The target was shikimate kinase from Vagococcus, with the sequence: MKQVLLIGFMGAGKSTVGKMLAKQLQVDFVDSDEVIVEKAGMTIAEFFEKNGEAAFRQLETDTLKELASKPGIIATGGGIVTGEGNREALKQVHNVVFLKADPLVSLDRIMNDEHVIRPLVLEKSSDEIVELFTGRLKLYEECADWVVDTSVLSPQEVCDSILNQIVIKNS

The starting design, a 79-residue minibinder, had the sequence: SDEFKEKLEYAIEEMVKLIEKYRNSDNKELRKVAKEAKDALKKFLRNGGFKNLDKDLVDEFLKEIKEIHKELREVLKKQ

This is the structural model for those sequences.
């Protein structure tokens, strides 16, 4: 079954790489958070506020299991590995790929504004962002079948790396 | 709390996705929504929103996200 699930911190290129993979493998691309938003009828932040974390984690796990039951490329939210039920569901997926990126490089790319990045570094505000990523690094590594460091690769190079690994594993 | 941090992370990720999807859109209104998302995230980060997990800053940010998402839905309906 042609299935790849992408995990990693925000800005790691999960959607961009996932869409490229889906095109080349001729399968559907889906972002699990977009499916959650459709099911909930509200943003994830709103759902957390109204229903709490436990209800969100249940919805997230149910969505993950549904998406993982069929072929396709699945991009997931950065926090998916923190839920125990999600980690158990990920064990049933053959190709879990951790897209590893430096969170500050990713944020800089998105903001493209040194007035944001330079004060964050000088005021140690970036420590909190790095701490979020670092606190999950072991969880990403434990859940992943392999890791691709996206900091030095183009999206196409990341996609090619994943395609090559799929071919090797299936051969 | 871990719940508060998780909610905030998902909110930030939602804005990042919105910015990435629409910042280069051919649709001027979608580019404007993406710019509003960038400005909201920029304001939150510059005001030290992560530094002490300031509840008032986070609540204001979450309100801005809700309004931006509402505007996005309205613009997408016009297409």
């Amino acid at each position: 079954m042609k299935q790849v699930l992408l995990i990693g911190f925000m800005g790691a290129g999960k959607s961009t790489v996932g869409k490229m993979l889906a095109k080349q493998l001729q399968v559907d691309f889906v972002d699990s958070d977009e499916v959650i938003v459709e099911k909930a009828g509200m943003t994830i932040a709103e759902f957390f506020e109204k229903n709490g974390e436990a209800a969100f984690r249940q919805l997230e796990t149910d969505t993950l299991k549904e998406l993982a039951s069929k072929p396709g490329i699945i991009a997931t939210g950065g926090g998916i590995v923190t839920g125990e039920g999600n980690r158990e569901a990920l064990k049933q997926v053959h190709n879990v790929v951790f897209l590893k990126a430096d969170p500050l490089v990713s944020l800089d790319r998105i903001m493209n504004d040194e007035h944001v990045i330079r004060p964050l570094v000088l005021e140690k505000s970036s420590d909190e962002i790095v701490e979020l990523f670092t606190g999950r690094l072991k969880l990403y590594e434990e859940c992943a079948d392999w890791v691709v460091d996206t900091s030095v690769l183009s999206p196409q190079e990341v996609c090619d790396s994943i395609l090559n690994q799929i071919v090797i594993k299936n051969s | 709390s871990d719940e508060f941090k998780e909610k905030l992370e998902y909110a930030i990720e939602e804005m990042v996705k919105l910015i990435e999807k629409y910042r280069n859109s051919d649709n001027k209104e979608l580019r404007k929504v993406a710019k509003e998302a960038k400005d909201a995230l920029k304001k939150f980060l510059r005001n030290g929103g992560f530094k002490n997990l300031d509840k008032d800053l986070v609540d204001e940010f979450l309100k801005e996200i809700k309004e931006i998402h509402k505007e996005l839905r309205e613009v997408l309906k016009k297409q």

The binder's first helix lay across a site combining hydrophobic target residues (Met10, Ile44, Phe48, Phe56) with charged ones (Lys14, Asp31, Asp33, Arg57, Arg136). Its second helix and the following loop faced target Met111 and Glu128, and its third helix reached target Thr43. All structures and binding effects described here were computed, not measured in a laboratory.

Each candidate was compared with its parent, the best design so far. Mutated positions belong to the binder, and their contact partners to the target.

With methionine in place of Glu6, lysine in place of Arg46 and leucine in place of Phe50, predicted binding held, and the parent was retained. Met6 exchanged salt bridges to Arg57 and Arg136 for packing against Glu53 and Arg57. Lys46 still met Val116, while Leu50 only grazed Leu132.

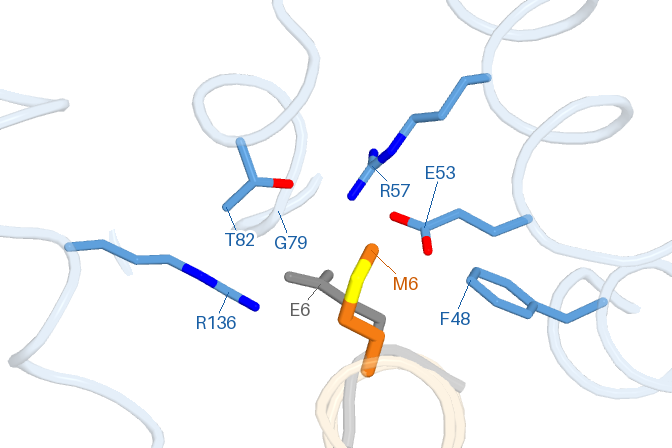
Methionine in place of Glu6 near target Phe48, Arg57 and Arg136, with the old side chain gray, the new one orange and target residues blue. Here and below, any dashes link polar atoms that lie close in one sampled model; only those that persist from model to model count as bonds in the text.

Tryptophan in place of Glu6, leucine in place of Glu9 and asparagine in place of Glu14 gave a binder modelled as about equal to the parent. Trp6 lay against Phe48 and Arg57, and Leu9 against Leu132 and Phe133. This packing may have offset the lost salt bridges and Glu14's lost hydrogen bond to the Ile44 backbone.

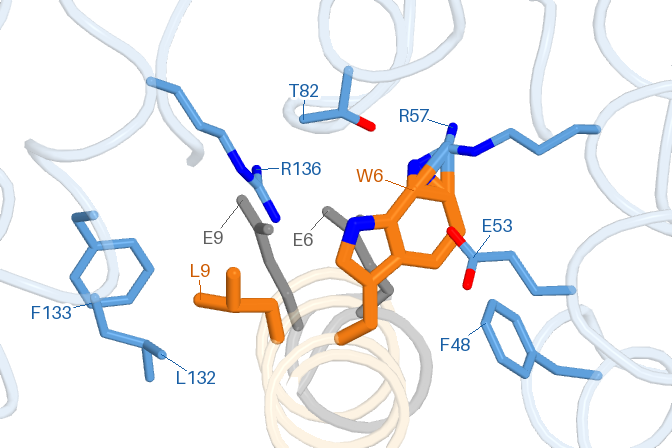
Tryptophan in place of Glu6 and leucine in place of Glu9, near target Phe48, Phe133 and Arg136.

The sequence containing aspartate in place of Glu9, aspartate in place of Ala11 and leucine in place of Glu13 was predicted to bind far more loosely. No reliable pose emerged, although leucine could not have preserved Glu13's salt bridge to Lys14 or its hydrogen bond to the Gly78 backbone.

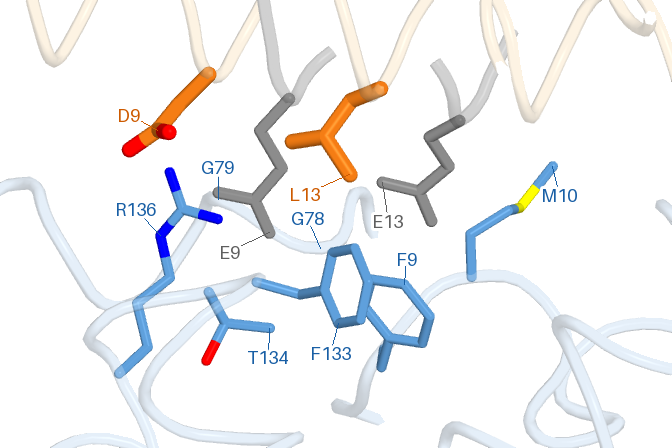
Leucine in place of Glu13 and aspartate in place of Glu9, near target Met10, Gly78 and Arg136.

For arginine in place of both Lys17 and Glu20, with tyrosine in place of Lys42, the prediction was reduced binding. In the parent, Lys17 paired with Asp31 and Asp33, and Lys42 with Asp113. Tyrosine lacks the charge for that last pairing, but the complex was too uncertain to establish a cause.

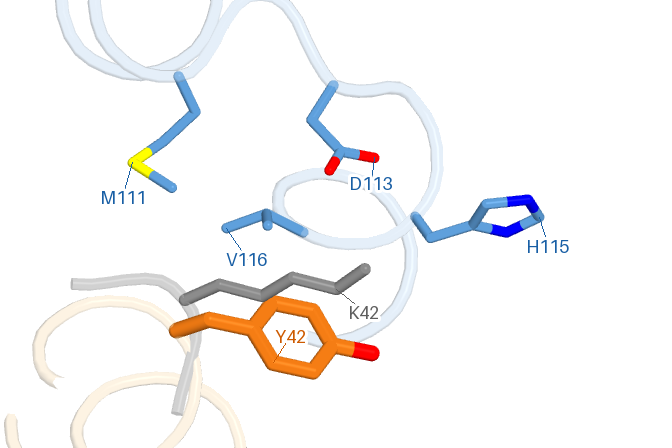
Tyrosine in place of Lys42, near target Met111, Asp113 and Val116.

Given aspartate in place of Glu3, alanine in place of Ile12 and tryptophan in place of Glu13, the candidate was expected to fall far short of the parent. It could not be placed confidently. Ile12 and Glu13 had both rested on Met10, and shrinking one while enlarging the other may have spoiled that fit.

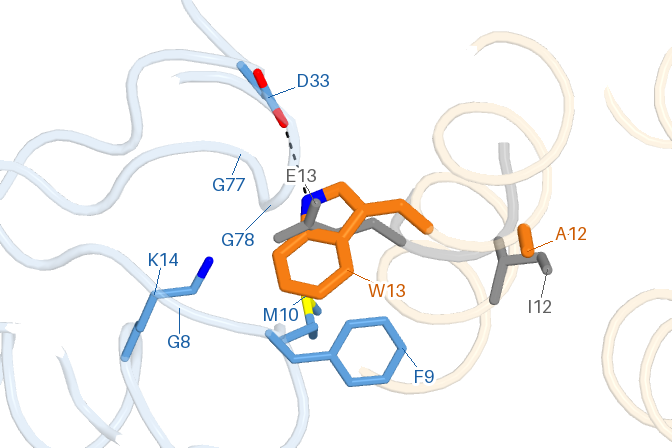
Tryptophan in place of Glu13 and alanine in place of Ile12, near target Met10, Lys14 and Gly77.

Glutamine in place of Lys42 and arginine in place of Leu45 left computed binding essentially unchanged. Gln42 lost the Asp113 salt bridge but hydrogen-bonded to the Met111 backbone, and Arg45 paired with Glu123, possibly in compensation.

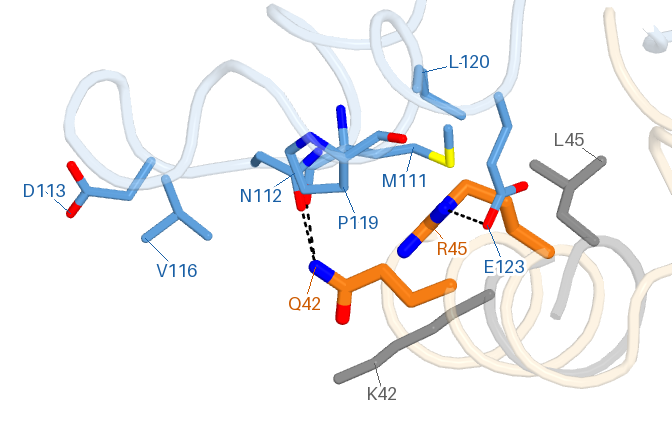
Arginine in place of Leu45 and glutamine in place of Lys42, near target Met111, Asp113 and Glu123.

With arginine in place of Glu13, aspartate in place of Arg46 and proline in place of Lys51, predicted binding worsened greatly. The pose was unresolved. Arg13 might have repelled Lys14, and proline might have disturbed the loop's backbone hydrogen bond to Glu128.

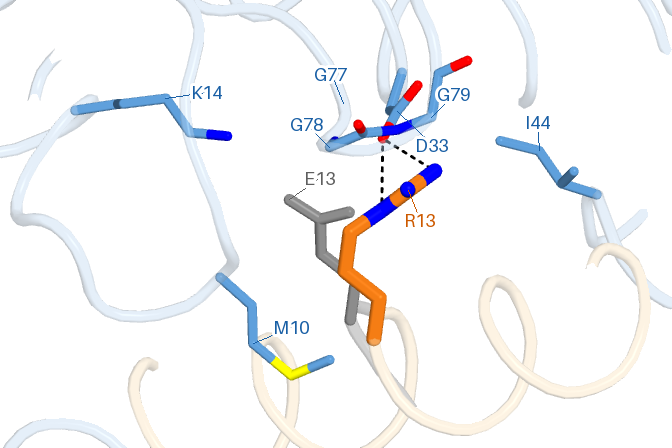
Arginine in place of Glu13, near target Lys14 and Asp33.

Tyrosine in place of Glu13, isoleucine in place of Leu45 and arginine in place of Lys66 gave a binder modelled as roughly as tight as the parent. Tyr13 stayed against Met10 and Gly77 and hydrogen-bonded to Lys14 and the Thr76 backbone, suggesting that a neutral polar group could serve here. Ile45 retained Leu107 and Leu120, while Arg66 shifted a salt bridge from Glu46 to Glu49.

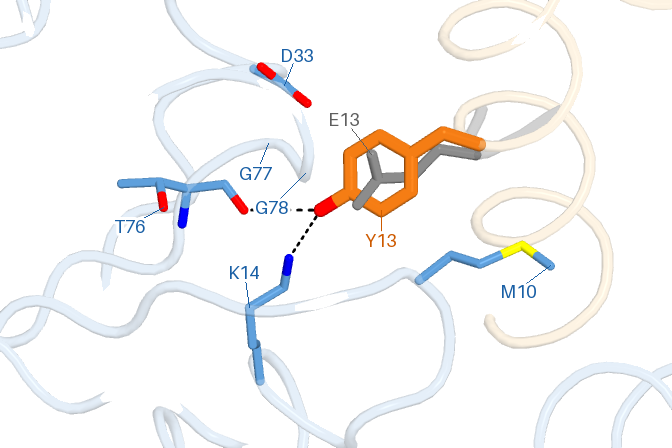
Tyrosine in place of Glu13, near target Met10, Lys14 and Thr76.

The sequence containing aspartate in place of Glu3, glutamate in place of Tyr10 and leucine in place of Glu13 was predicted to bind more loosely, with no dependable pose. Tyr10 had sat among Ile44, Phe48 and Phe56, probably poor surroundings for a carboxylate, and Leu13 again removed a partner for Lys14.

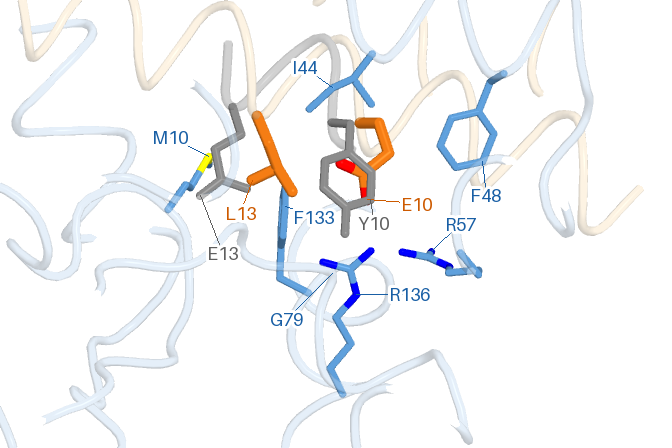
Glutamate in place of Tyr10 and leucine in place of Glu13, near target Met10, Ile44 and Phe48.

For tyrosine in place of Glu13 with isoleucine in place of Glu20, the prediction was sharply reduced binding. Because Tyr13 had been tolerated earlier, suspicion fell on the loss of Glu20, which had lain against Ile110, or on the combination. The uncertain structure offered no explanation.

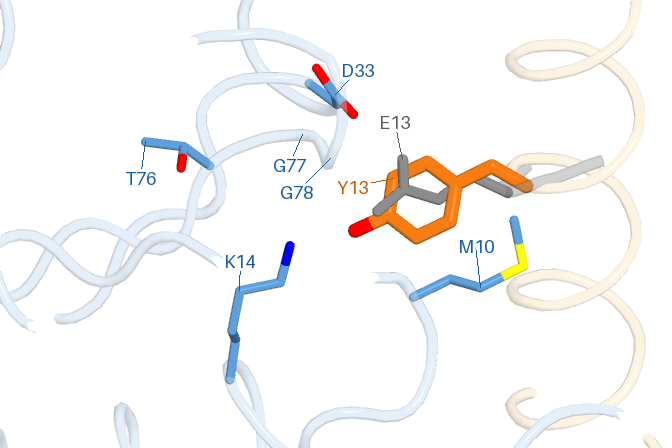
Tyrosine in place of Glu13, near target Lys14, Asp33 and Gly77.

Given asparagine in place of Tyr10, alanine in place of Glu14 and methionine in place of Lys42, the candidate was expected to bind less well than the parent. Its placement was unreliable, but the mutations removed a ring from beside Phe48, a hydrogen-bonding group from beside Ile44 and a charge from beside Asp113, any of which could have mattered.

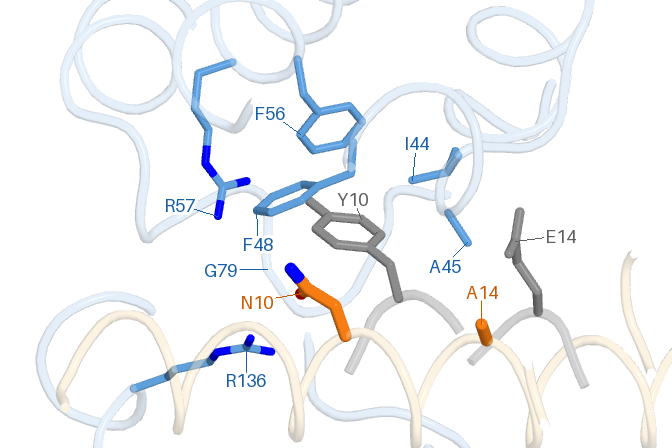
Asparagine in place of Tyr10 and alanine in place of Glu14, near target Ile44, Phe48 and Phe56.

Leucine in place of both Tyr10 and Phe50, with alanine in place of Lys51, greatly improved computed binding, and this candidate replaced the starting design as parent. Leu10 kept Ile44, Phe48 and Phe56 while giving up hydrogen bonds to Arg57 and Glu60, so the patch may have preferred a smaller, wholly nonpolar residue. Leu50 touched Glu128, whereas Ala51 lost the backbone hydrogen bond to it. Elsewhere, binder Lys38 gained a salt bridge to Asp113. No single mutation could be credited.

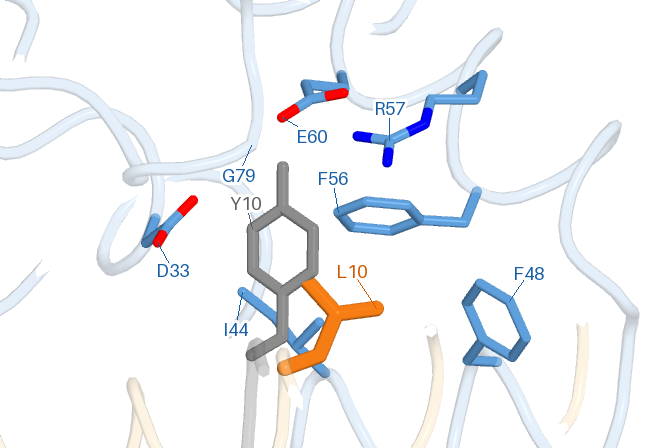
Leucine in place of Tyr10, near target Ile44, Phe48, Phe56 and Arg57.

With isoleucine in place of Glu6, phenylalanine in place of Leu45 and lysine in place of Arg46, predicted binding improved, and all three were carried forward. Ile6 stayed on Phe48, losing the Arg57 salt bridge but also a likely repulsion from Glu53. Phe45 added Val121 to packing against Met111, Leu122, Ser125 and Ile129, plausibly filling this largely hydrophobic surface better. Lys46 gained a backbone hydrogen bond with Lys124.

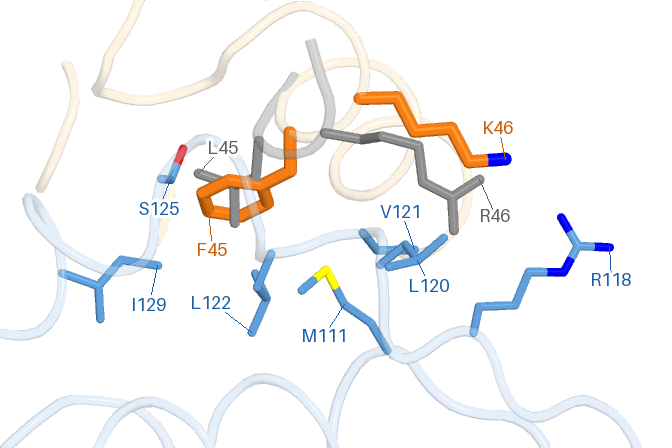
Phenylalanine in place of Leu45 and lysine in place of Arg46, near target Met111, Val121, Leu122 and Ile129.

Glutamate in place of Ile6, tyrosine in place of Leu10 and leucine in place of Phe45 gave a binder modelled as far looser than the parent, which was kept. These reversions restored polar contacts with Arg57, Glu60 and Arg136, but Glu6 again approached Glu53, and Leu45 scarcely reached the target. Hydrophobic fit across these positions appeared to outweigh the recovered bonds.

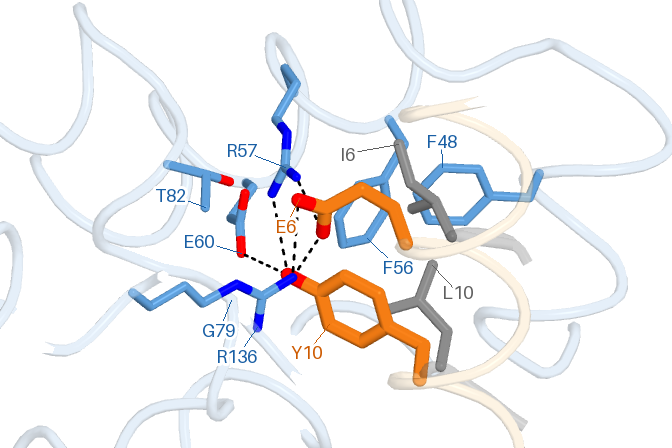
Tyrosine in place of Leu10 and glutamate in place of Ile6, near target Phe48, Arg57 and Glu60.

The sequence containing glutamine in place of Lys38 and histidine in place of Ile65 was predicted to bind more tightly and became the parent. Gln38 traded its Asp113 salt bridge for hydrogen bonds to Asp113 and the Ile110 backbone, while binder Arg23 took up the ionic pairing. His65 met Thr43, where isoleucine had made no lasting contact. Together these gains apparently outweighed losses that included the salt bridge from binder Glu13 to Lys14.

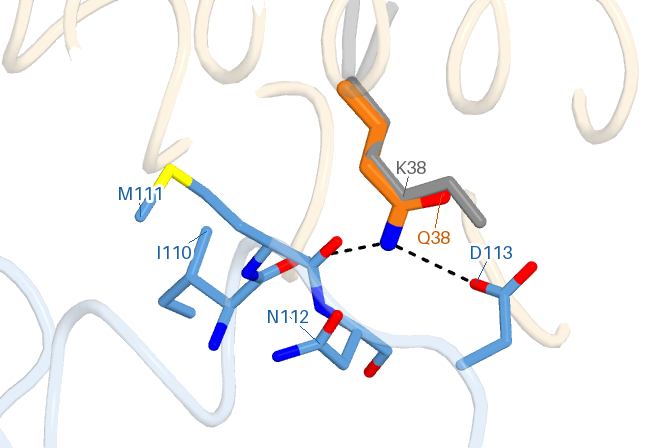
Glutamine in place of Lys38, near target Ile110 and Asp113.

For arginine in place of Glu3, glutamine in place of Glu9 and isoleucine in place of Leu10, the prediction was little change in binding, and the parent stood. Arg3 removed a like charge near Glu53 and bonded to the Glu49 backbone, while Gln9 held Arg136 through a hydrogen bond instead of a salt bridge. Ile10 kept leucine's partners and added Ala45, consistent with either aliphatic residue fitting.

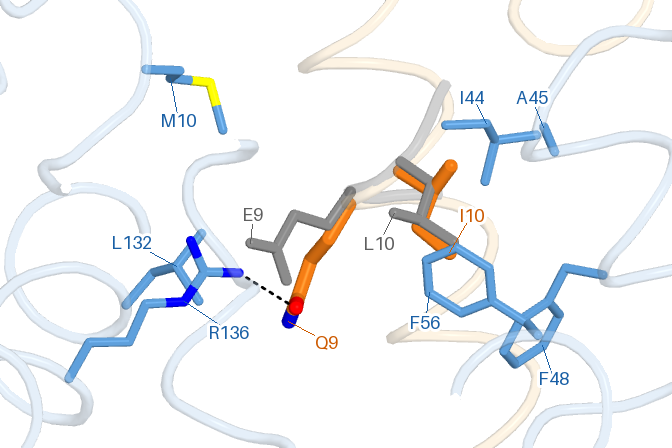
Isoleucine in place of Leu10 and glutamine in place of Glu9, near target Ile44, Phe48 and Arg136.

The best design overall carried Ile6, Leu10, Gln38, Phe45, Lys46, Leu50, Ala51 and His65. It had a confidently modelled interface and was predicted to bind far better than the starting design. Its sequence was: SDEFKIKLELAIEEMVKLIEKYRNSDNKELRKVAKEAQDALKKFFKNGGLANLDKDLVDEFLKEHKEIHKELREVLKKQ

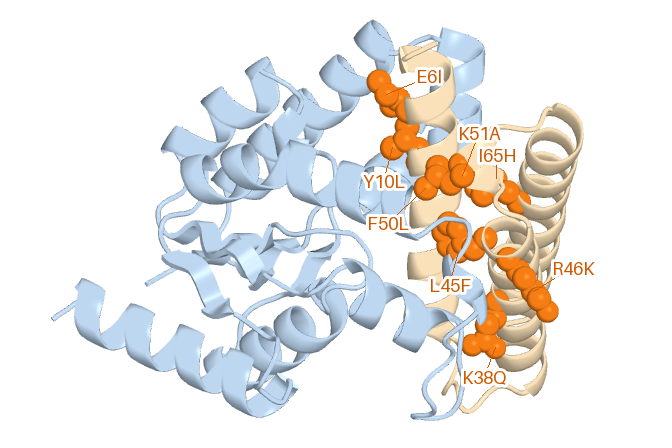
The final complex, with the target pale blue, the binder pale orange and side chains that differ from the start as orange spheres.

Taken together, the predictions favored two hydrophobic anchors, although mutations were only assessed in groups. One set binder Ile6 against target Phe48, with leucine or isoleucine at position 10 among target Ile44, Phe48 and Phe56. The other set binder Phe45 against target Met111, Leu122 and Ile129. Around them, the favored binder offered Gln38 and Arg23 to target Ile110 and Asp113, Lys17 to target Asp31 and Asp33, and His65 to target Thr43.

Binder position 13 appeared to need a side chain able to hydrogen-bond near target Gly77, either glutamate or, in one context, tyrosine. The predictions disfavored candidates with leucine, tryptophan or arginine there, those with glutamate or asparagine at position 10, and those that replaced binder Glu20.